Engineer: The target is the sensory transduction protein regX3 from Oscillospiraceae, possibly a single domain of it: MALPPREYELLLCLMRNKGQVLRREQLLDKVWGIDFEGGDRAVDGRIKVLRAALGPAGKQIRTVFKVGYKLEEGAHG

The starting nanobody, numbered sequentially along its chain, is: DVQLVESGGGLVQPGGSLRLSCAASESISSVELSAWYRQGPGEQRELVAVIADDEDTMYADSVKGRFTISRDNAKNMVYLLMSNLRPEDTAVYYCNRDLRPPWGQGTQVTVSS

The two are predicted to dock like this:
């Protein structure tokens, strides 16, 4: 299981902002760069690949409908 | 190429604690993601914990609140502190860099009364 560069950077971005909802455009800007022309739907495809690569842990990447994605914080205890 | 060496496994009673360590033979560049996986008898390798270079973490639901991943950048070491261990945690534990090969030999953790 090897993460392509885009999925790797997506995971990094989500982890660095754990618990916060990142809008698709924020993810696009941070990971693809502001000059990318493919639209924010590219994020959805990369999230799908990332979830698959993470297996059961990928469930912690939550879809926030109409907004974007977040990495759910783990519960203590 | 880089070799990963896990250590710190052993036999422990339910409720006990162990700390696993992961050493890489050589660092080629800064590692941004480090992870622990485990593989139980007859099972596929599954992700347990991930730590980013800023020390943000992610955990599998089955270990949340019981396991803590950490890293020591100066020593190029990654640790997994396991508390309140259960028989279900019995597995060979593997560390990983950037969620891709190579894999180490692993370290056996056995939780049994």
């Amino acid at each position: 299981m090897a993460l392509p560069p885009r999925e790797y950077e997506l995971l990094l971005c989500l982890m660095r902002n754990k618990g916060q909802v990142l809008r698709r455009e924020q993810l696009l800007d941070k990971v693809w760069g502001i000059d990318f022309e493919g639209g924010d739907r590219a994020v959805d495809g990369r999230i799908k690949v990332l979830r698959a690569a993470l297996g059961p842990a990928g469930k912690q990447i939550r879809t926030v409908f109409k907004v974007g994605y977040k990495l759910e914080e783990g519960a203590h205890g | 190429d880089v070799q990963l060496v896990e250590s710190g496994g052993g036999l422990v009673q339910p409720g006990g604690s162990l700390r696993l360590s992961c050493a890489a033979s050589e660092s080629i560049s800064s590692v941004e993601l480090s992870a622990w996986y485990r593989q139980g008898p007859g099972e596929q390798r599954e992700l347990v914990a991930v730590i980013a270079d800023d020390e943000d973490t992610m955990y599998a639901d089955s270990v949340k609140g019981r396991f803590t991943i950490s890293r020591d950048n100066a020593k190029n070491m990654v640790y997994l502190l396991m508390s309140n261990l259960r028989p279900e945690d019995t597995a060979v534990y593997y560390c990983n860099r950037d969620l891709r090969p190579p894999w180490g030999q692993g370290t056996q953790v056995t939780v049994s009364s």

Analyst: All structures and binding changes here are computed predictions, not lab measurements.

Engineer: Does L33V/Y59H, in the binder's CDR1 and CDR2, enhance binding?

Analyst: No, it reduces predicted binding. Neither the start nor this design has a reliable placement on the target, so contacts offer no explanation.

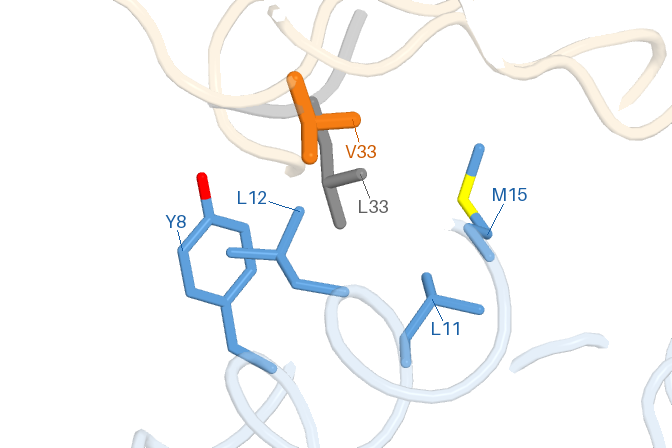
L33V near target Y8, L11, L12 and M15, with the old side chain gray, the new one orange and target residues blue. The close-ups each come from a single predicted structure, whose polar contacts are dashed; the text counts only contacts that most of the models share.

Engineer: Tell me whether V50D/D98F, in CDR2 and CDR3, affects binding.

Analyst: It seems to: modelled binding weakens. One position gains a charge and the other trades its charge for a ring, but the pose stays uncertain and their effects can't be separated.

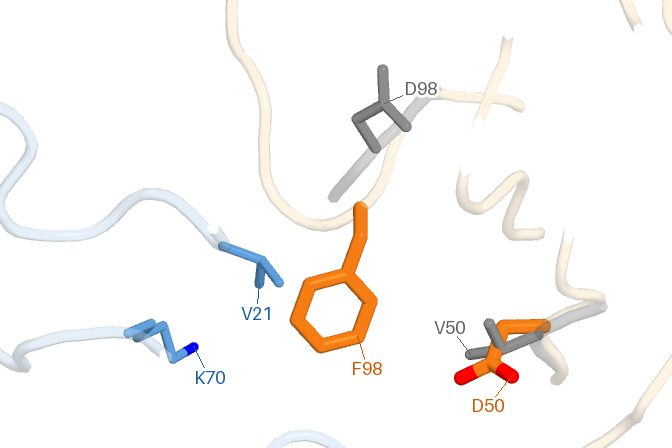
V50D/D98F near target V21 and K70, with the old binder overlaid on the new pose.

Engineer: State how M58I in CDR2 alters the interaction.

Analyst: The predicted interaction is diminished. Branched isoleucine is less flexible than methionine, but without a trustworthy pose I can't say whether that matters.

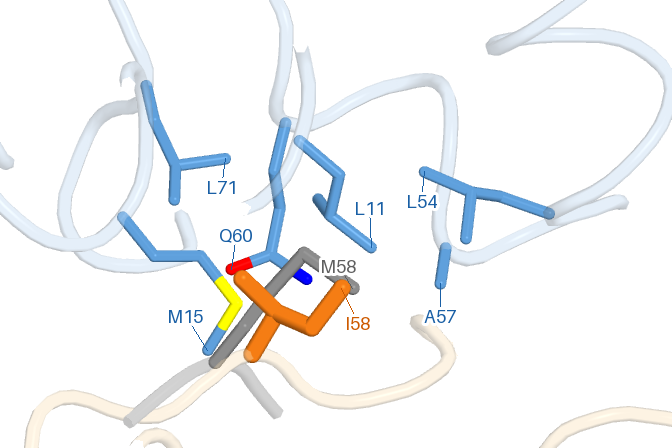
M58I near target L11, M15, L54, A57, Q60 and L71.

Engineer: What happens to affinity when L33V is introduced alone?

Analyst: Predicted affinity falls, so the shorter side chain is unfavorable even without Y59H. The pose remains unresolved, and the start is still the working design.

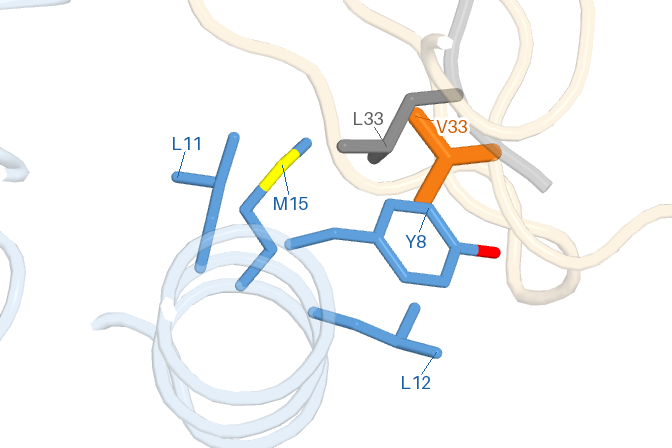
L33V near target Y8, L11, L12 and M15.

Engineer: Can you tell me how binding shifts, if at all, with D56N in CDR2?

Analyst: It shifts upward in the prediction, and a well-defined pose appears. N56 hydrogen-bonds to the backbone of target M15. Asparagine's amide can donate a hydrogen to a backbone carbonyl, which charged aspartate cannot, and that may explain the gain. This becomes the working design.

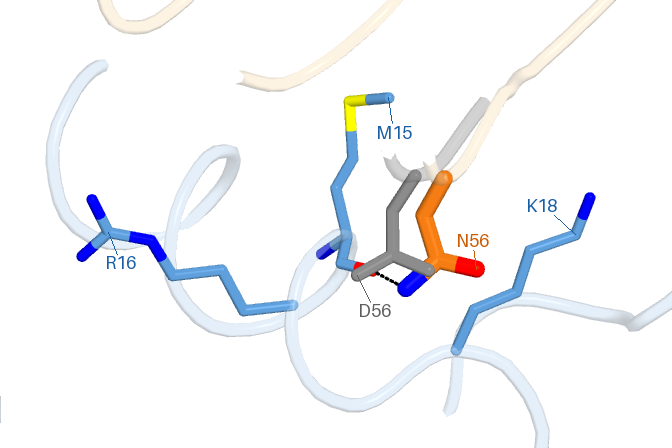
D56N near target M15, R16 and K18.

Engineer: What happens to binding if we add L33V/R100N?

Analyst: It likely goes down, and the pose becomes unreliable again. In the working design, L33 rests against target Y8, L11 and L12, while R100 in CDR3 touches target A2. Valine may be too short for that hydrophobic patch, consistent with its earlier result, though R100N could contribute.

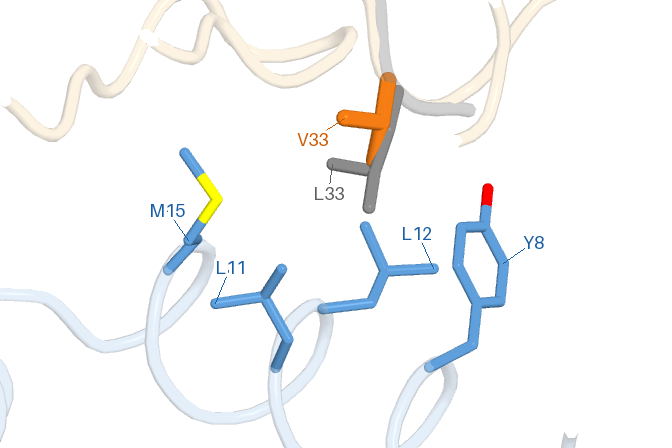
L33V near target Y8, L11, L12 and M15.

Engineer: Does S29D in CDR1 enhance binding?

Analyst: No, predicted binding is essentially unaltered. Neither serine nor aspartate makes lasting contact with the target here, so the charge has no evident partner. Binder Y37 picks up a contact with target M1, but we keep S29.

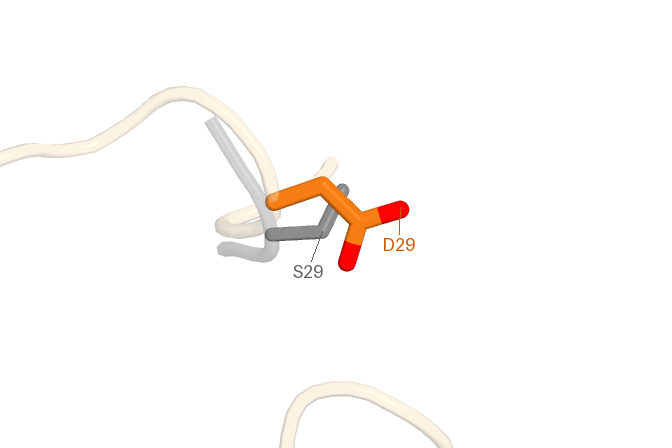
S29D, with no target residue close enough to draw.

Engineer: Tell me whether L33F affects binding.

Analyst: It seems to: computed binding weakens. Phenylalanine keeps leucine's contacts with target Y8, L11 and L12 and also reaches M15, but neighboring binder E32 loses its hydrogen bond to Y8. The ring may cover more surface while disturbing the fit beside it.

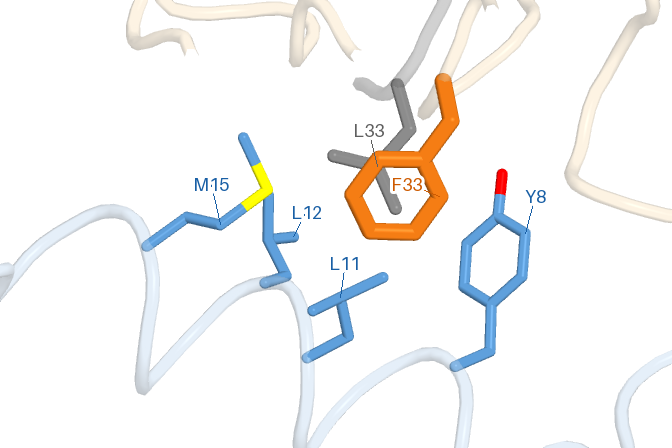
L33F near target Y8, L11, L12 and M15.

Engineer: State how T57S in CDR2 alters the interaction.

Analyst: It leaves the predicted interaction about the same. Either residue hydrogen-bonds to target K18 through its own backbone, so threonine's methyl group appears dispensable. Binder M58 gains a contact with target A57, without clear benefit. T57 stays.

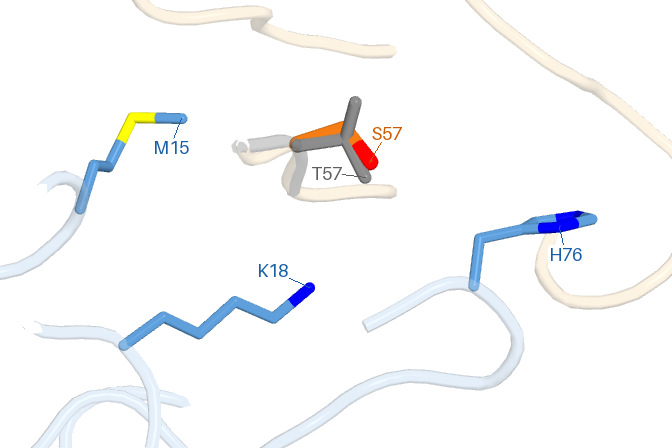
T57S near target M15, K18 and H76.

Engineer: What happens to affinity with E32D in CDR1?

Analyst: Predicted affinity holds roughly steady. Aspartate keeps the salt bridge with target R16 and the contact with L12 but, being a carbon shorter, loses glutamate's hydrogen bond to Y8. We retain E32.

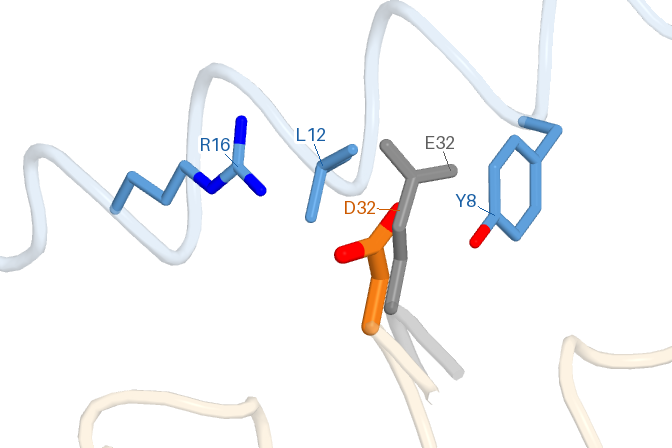
E32D near target Y8, L12 and R16.

Engineer: How does binding shift, if at all, with D54N/R100S, in CDR2 and CDR3?

Analyst: The prediction shifts upward. D54 simply lay against target R16, whereas N54 hydrogen-bonds to its backbone, plausibly another use for an amide donor. S100 only grazes target A2, which arginine contacted more fully. Binder M58 also gains contact with target M15, and binder L99 with target Y8. Neither substitution can take sole credit, and both enter the working design.

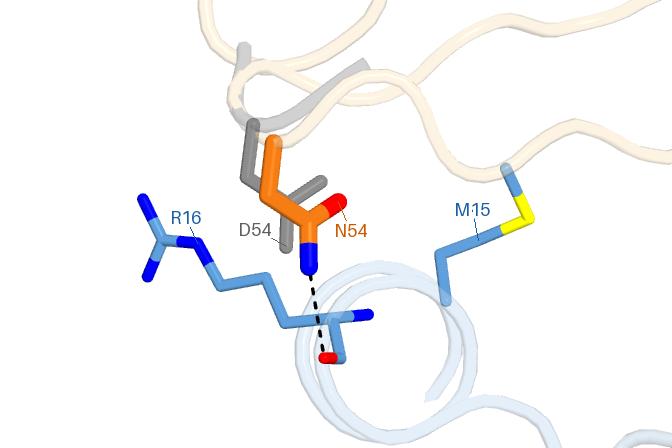
D54N near target M15 and R16.

Engineer: What happens to binding with E32D on this new background?

Analyst: It likely goes down. As before, the hydrogen bond to target Y8 disappears while the L12 contact and R16 salt bridge survive. The contacts don't explain why it costs more now, but a substitution tolerated in one design needn't be tolerated in another.

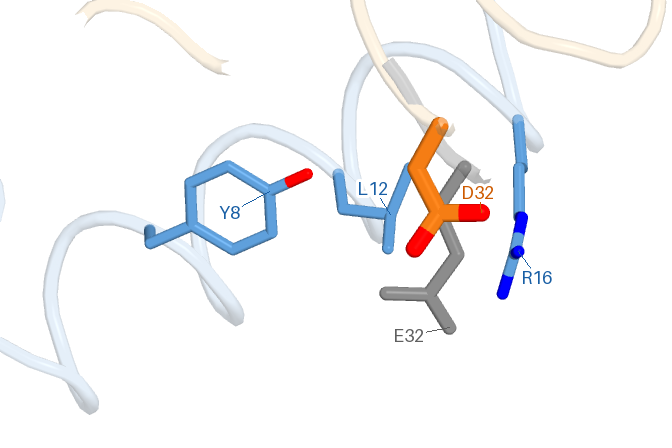
E32D near target Y8, L12 and R16.

Engineer: Does Y59G/L99V, in CDR2 and CDR3, enhance binding?

Analyst: No, predicted binding is about unchanged. Position 59 bonds to target Q60 through its backbone, which glycine can still do. V99 keeps leucine's contacts with target L3 and Y8 and adds a backbone-to-backbone hydrogen bond with L3. Meanwhile binder M58 trades target L11 for A57, and binder E32 comes close to the similarly negative target E9. Gains and losses may cancel, and neither substitution is kept.

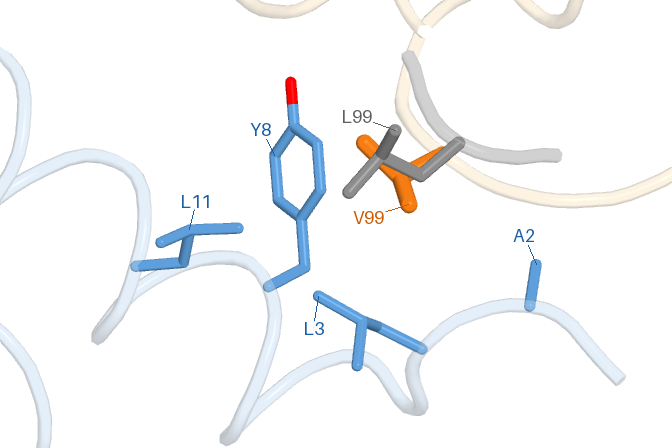
L99V near target A2, L3, Y8 and L11.

Engineer: Tell me whether L33F/D98V affects binding.

Analyst: It seems to: modelled binding weakens. L33 now reaches target M15 as well as Y8, L11 and L12, and phenylalanine loses that M15 contact. D98 both lay against Y8 and hydrogen-bonded to it, while valine hardly reaches it. Binder L99 loses Y8 too. L33F was already unfavorable alone, so valine's share is unclear.

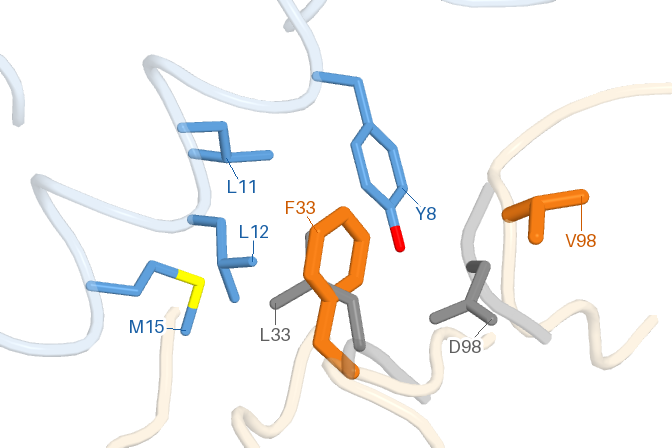
L33F/D98V near target Y8, L11, L12 and M15.

Engineer: State how N54V alters the interaction.

Analyst: The predicted interaction is diminished. Valine's side chain cannot replace asparagine's hydrogen bond to the target R16 backbone, and it makes no lasting contact. In the binder, D53 also loses its salt bridge with target R16, A52 its contact with M15, and E32 its bond to Y8. New contacts from binder L33 to target Y8, and M58 to A57 and Q60, don't compensate. N54 may help hold the loop in position.

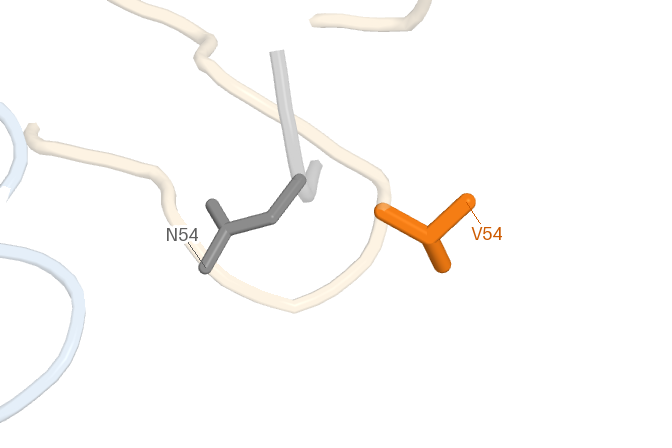
N54V, with the old binder overlaid on the new pose and no target residue close enough to draw.

Engineer: What happens to affinity when N56W is introduced?

Analyst: Predicted affinity falls sharply, and no dependable pose remains. N56 bonded to the backbone of target M15 and nestled against K18. Tryptophan is probably too bulky to do the same. Together with the aspartate result, this suggests a need for a small, neutral hydrogen-bond donor.

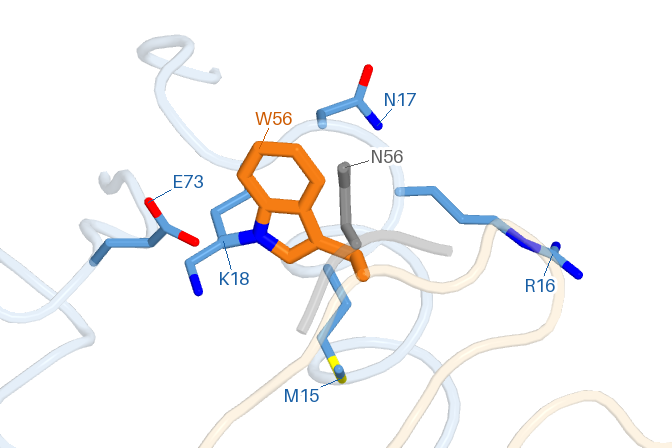
N56W near target M15, R16, N17, K18 and E73.

Engineer: Can you tell me how binding shifts with L33R?

Analyst: It shifts steeply downward in the model, and the placement becomes uncertain. Leucine sat against target Y8, L11, L12 and M15. Arginine brings a long, charged side chain to that largely nonpolar surface, where shedding its surrounding water would probably be costly.

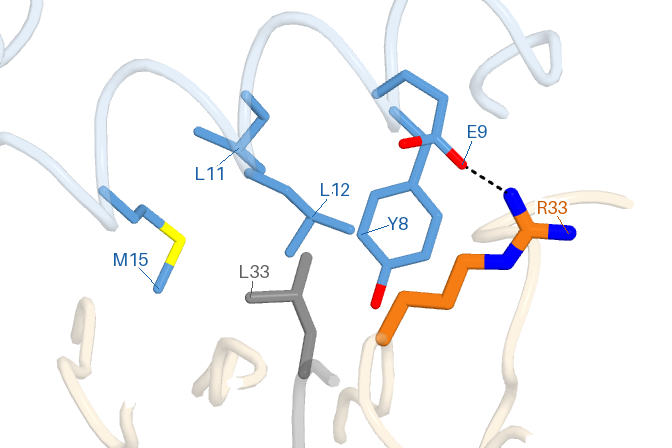
L33R near target Y8, E9, L11, L12 and M15.

Engineer: What happens to binding in the D98Y variant?

Analyst: It likely goes up. Tyrosine gives up aspartate's hydrogen bond to target Y8 but still lies against it, and a broad aromatic ring may suit that neighbor better than a carboxylate. The contacts alone don't explain the gain: binder M58 loses target L11, binder L99 loses Y8, and binder E32 approaches the like charge of target E9. D98Y joins the working design.

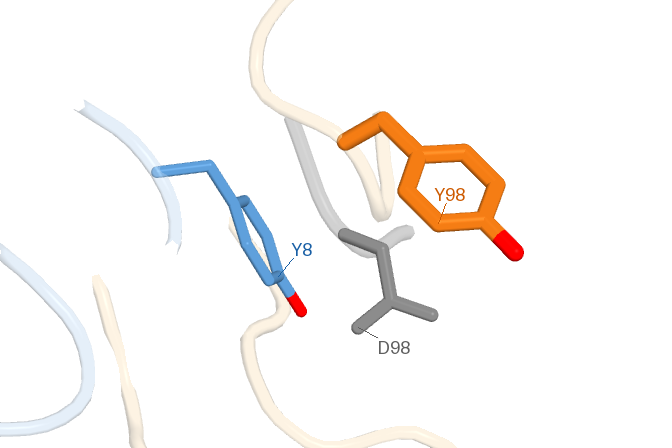
D98Y beside target Y8.

Engineer: Does L33Y/Y98M enhance binding?

Analyst: No, it greatly reduces predicted binding. Y33 keeps leucine's contacts with target Y8, L11, L12 and M15 and adds a hydrogen bond to the Y8 backbone. M98 still touches Y8, as tyrosine did. Those contacts don't account for the drop. A ring may fit poorly at 33, as L33F suggested, or be missed at 98, but this pair can't distinguish the two.

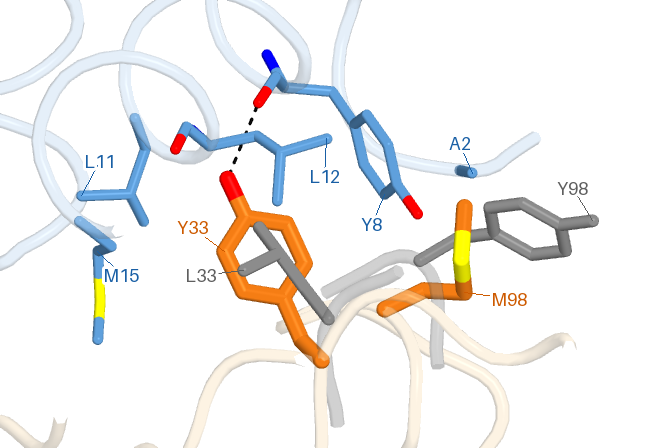
L33Y/Y98M near target A2, Y8, L11, L12 and M15.

Engineer: Which design is best overall?

Analyst: The one carrying D54N/D56N/D98Y/R100S, which has a well-defined modelled interface and is predicted to bind far better than the start: DVQLVESGGGLVQPGGSLRLSCAASESISSVELSAWYRQGPGEQRELVAVIADNENTMYADSVKGRFTISRDNAKNMVYLLMSNLRPEDTAVYYCNRYLSPPWGQGTQVTVSS

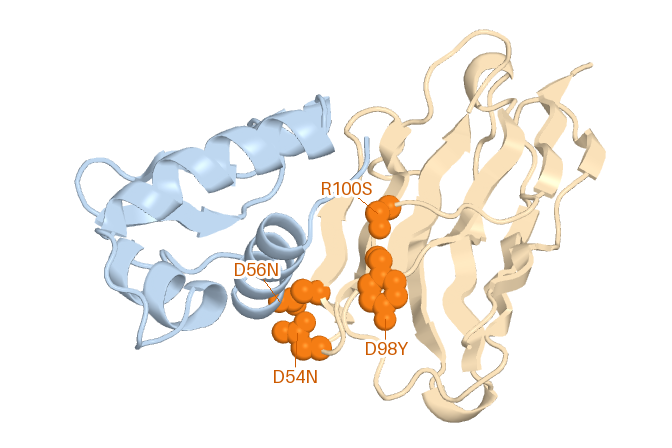
The final complex, with the target pale blue, the binder pale orange and side chains that differ from the start as orange spheres.

Engineer: What does this target want from a binder?

Analyst: The predictions favor nonpolar coverage of the target's helical Y8, L11, L12 and M15 patch, with polar contacts around it. Leucine fits best at binder position 33 among the residues tried. Binder V50, A52 and M58 add hydrophobic cover over target M15, with M58 extending to L54 and L71. Tyrosine is favored at binder 98, against target Y8.

At the edge, the predictions favor asparagine at binder 54 and 56, bonding to the backbone of target R16 and M15, with the clearest evidence at 56. Binder E32 and D53 supply acidic partners for R16, and glutamate's length also lets it reach Y8.

Binder 57, 59 and 99 form hydrogen bonds through their backbones to target K18, Q60 and L3, and seem more tolerant of side-chain changes, although 59 and 99 held steady only as a pair. Binder S100 and P101 touch target A2.

The predictions argue against shortening, enlarging or charging position 33, against aspartate or tryptophan at 56, and against valine at 54. They also caution against choosing by contacts alone, since a design can add a hydrogen bond and still fare much worse.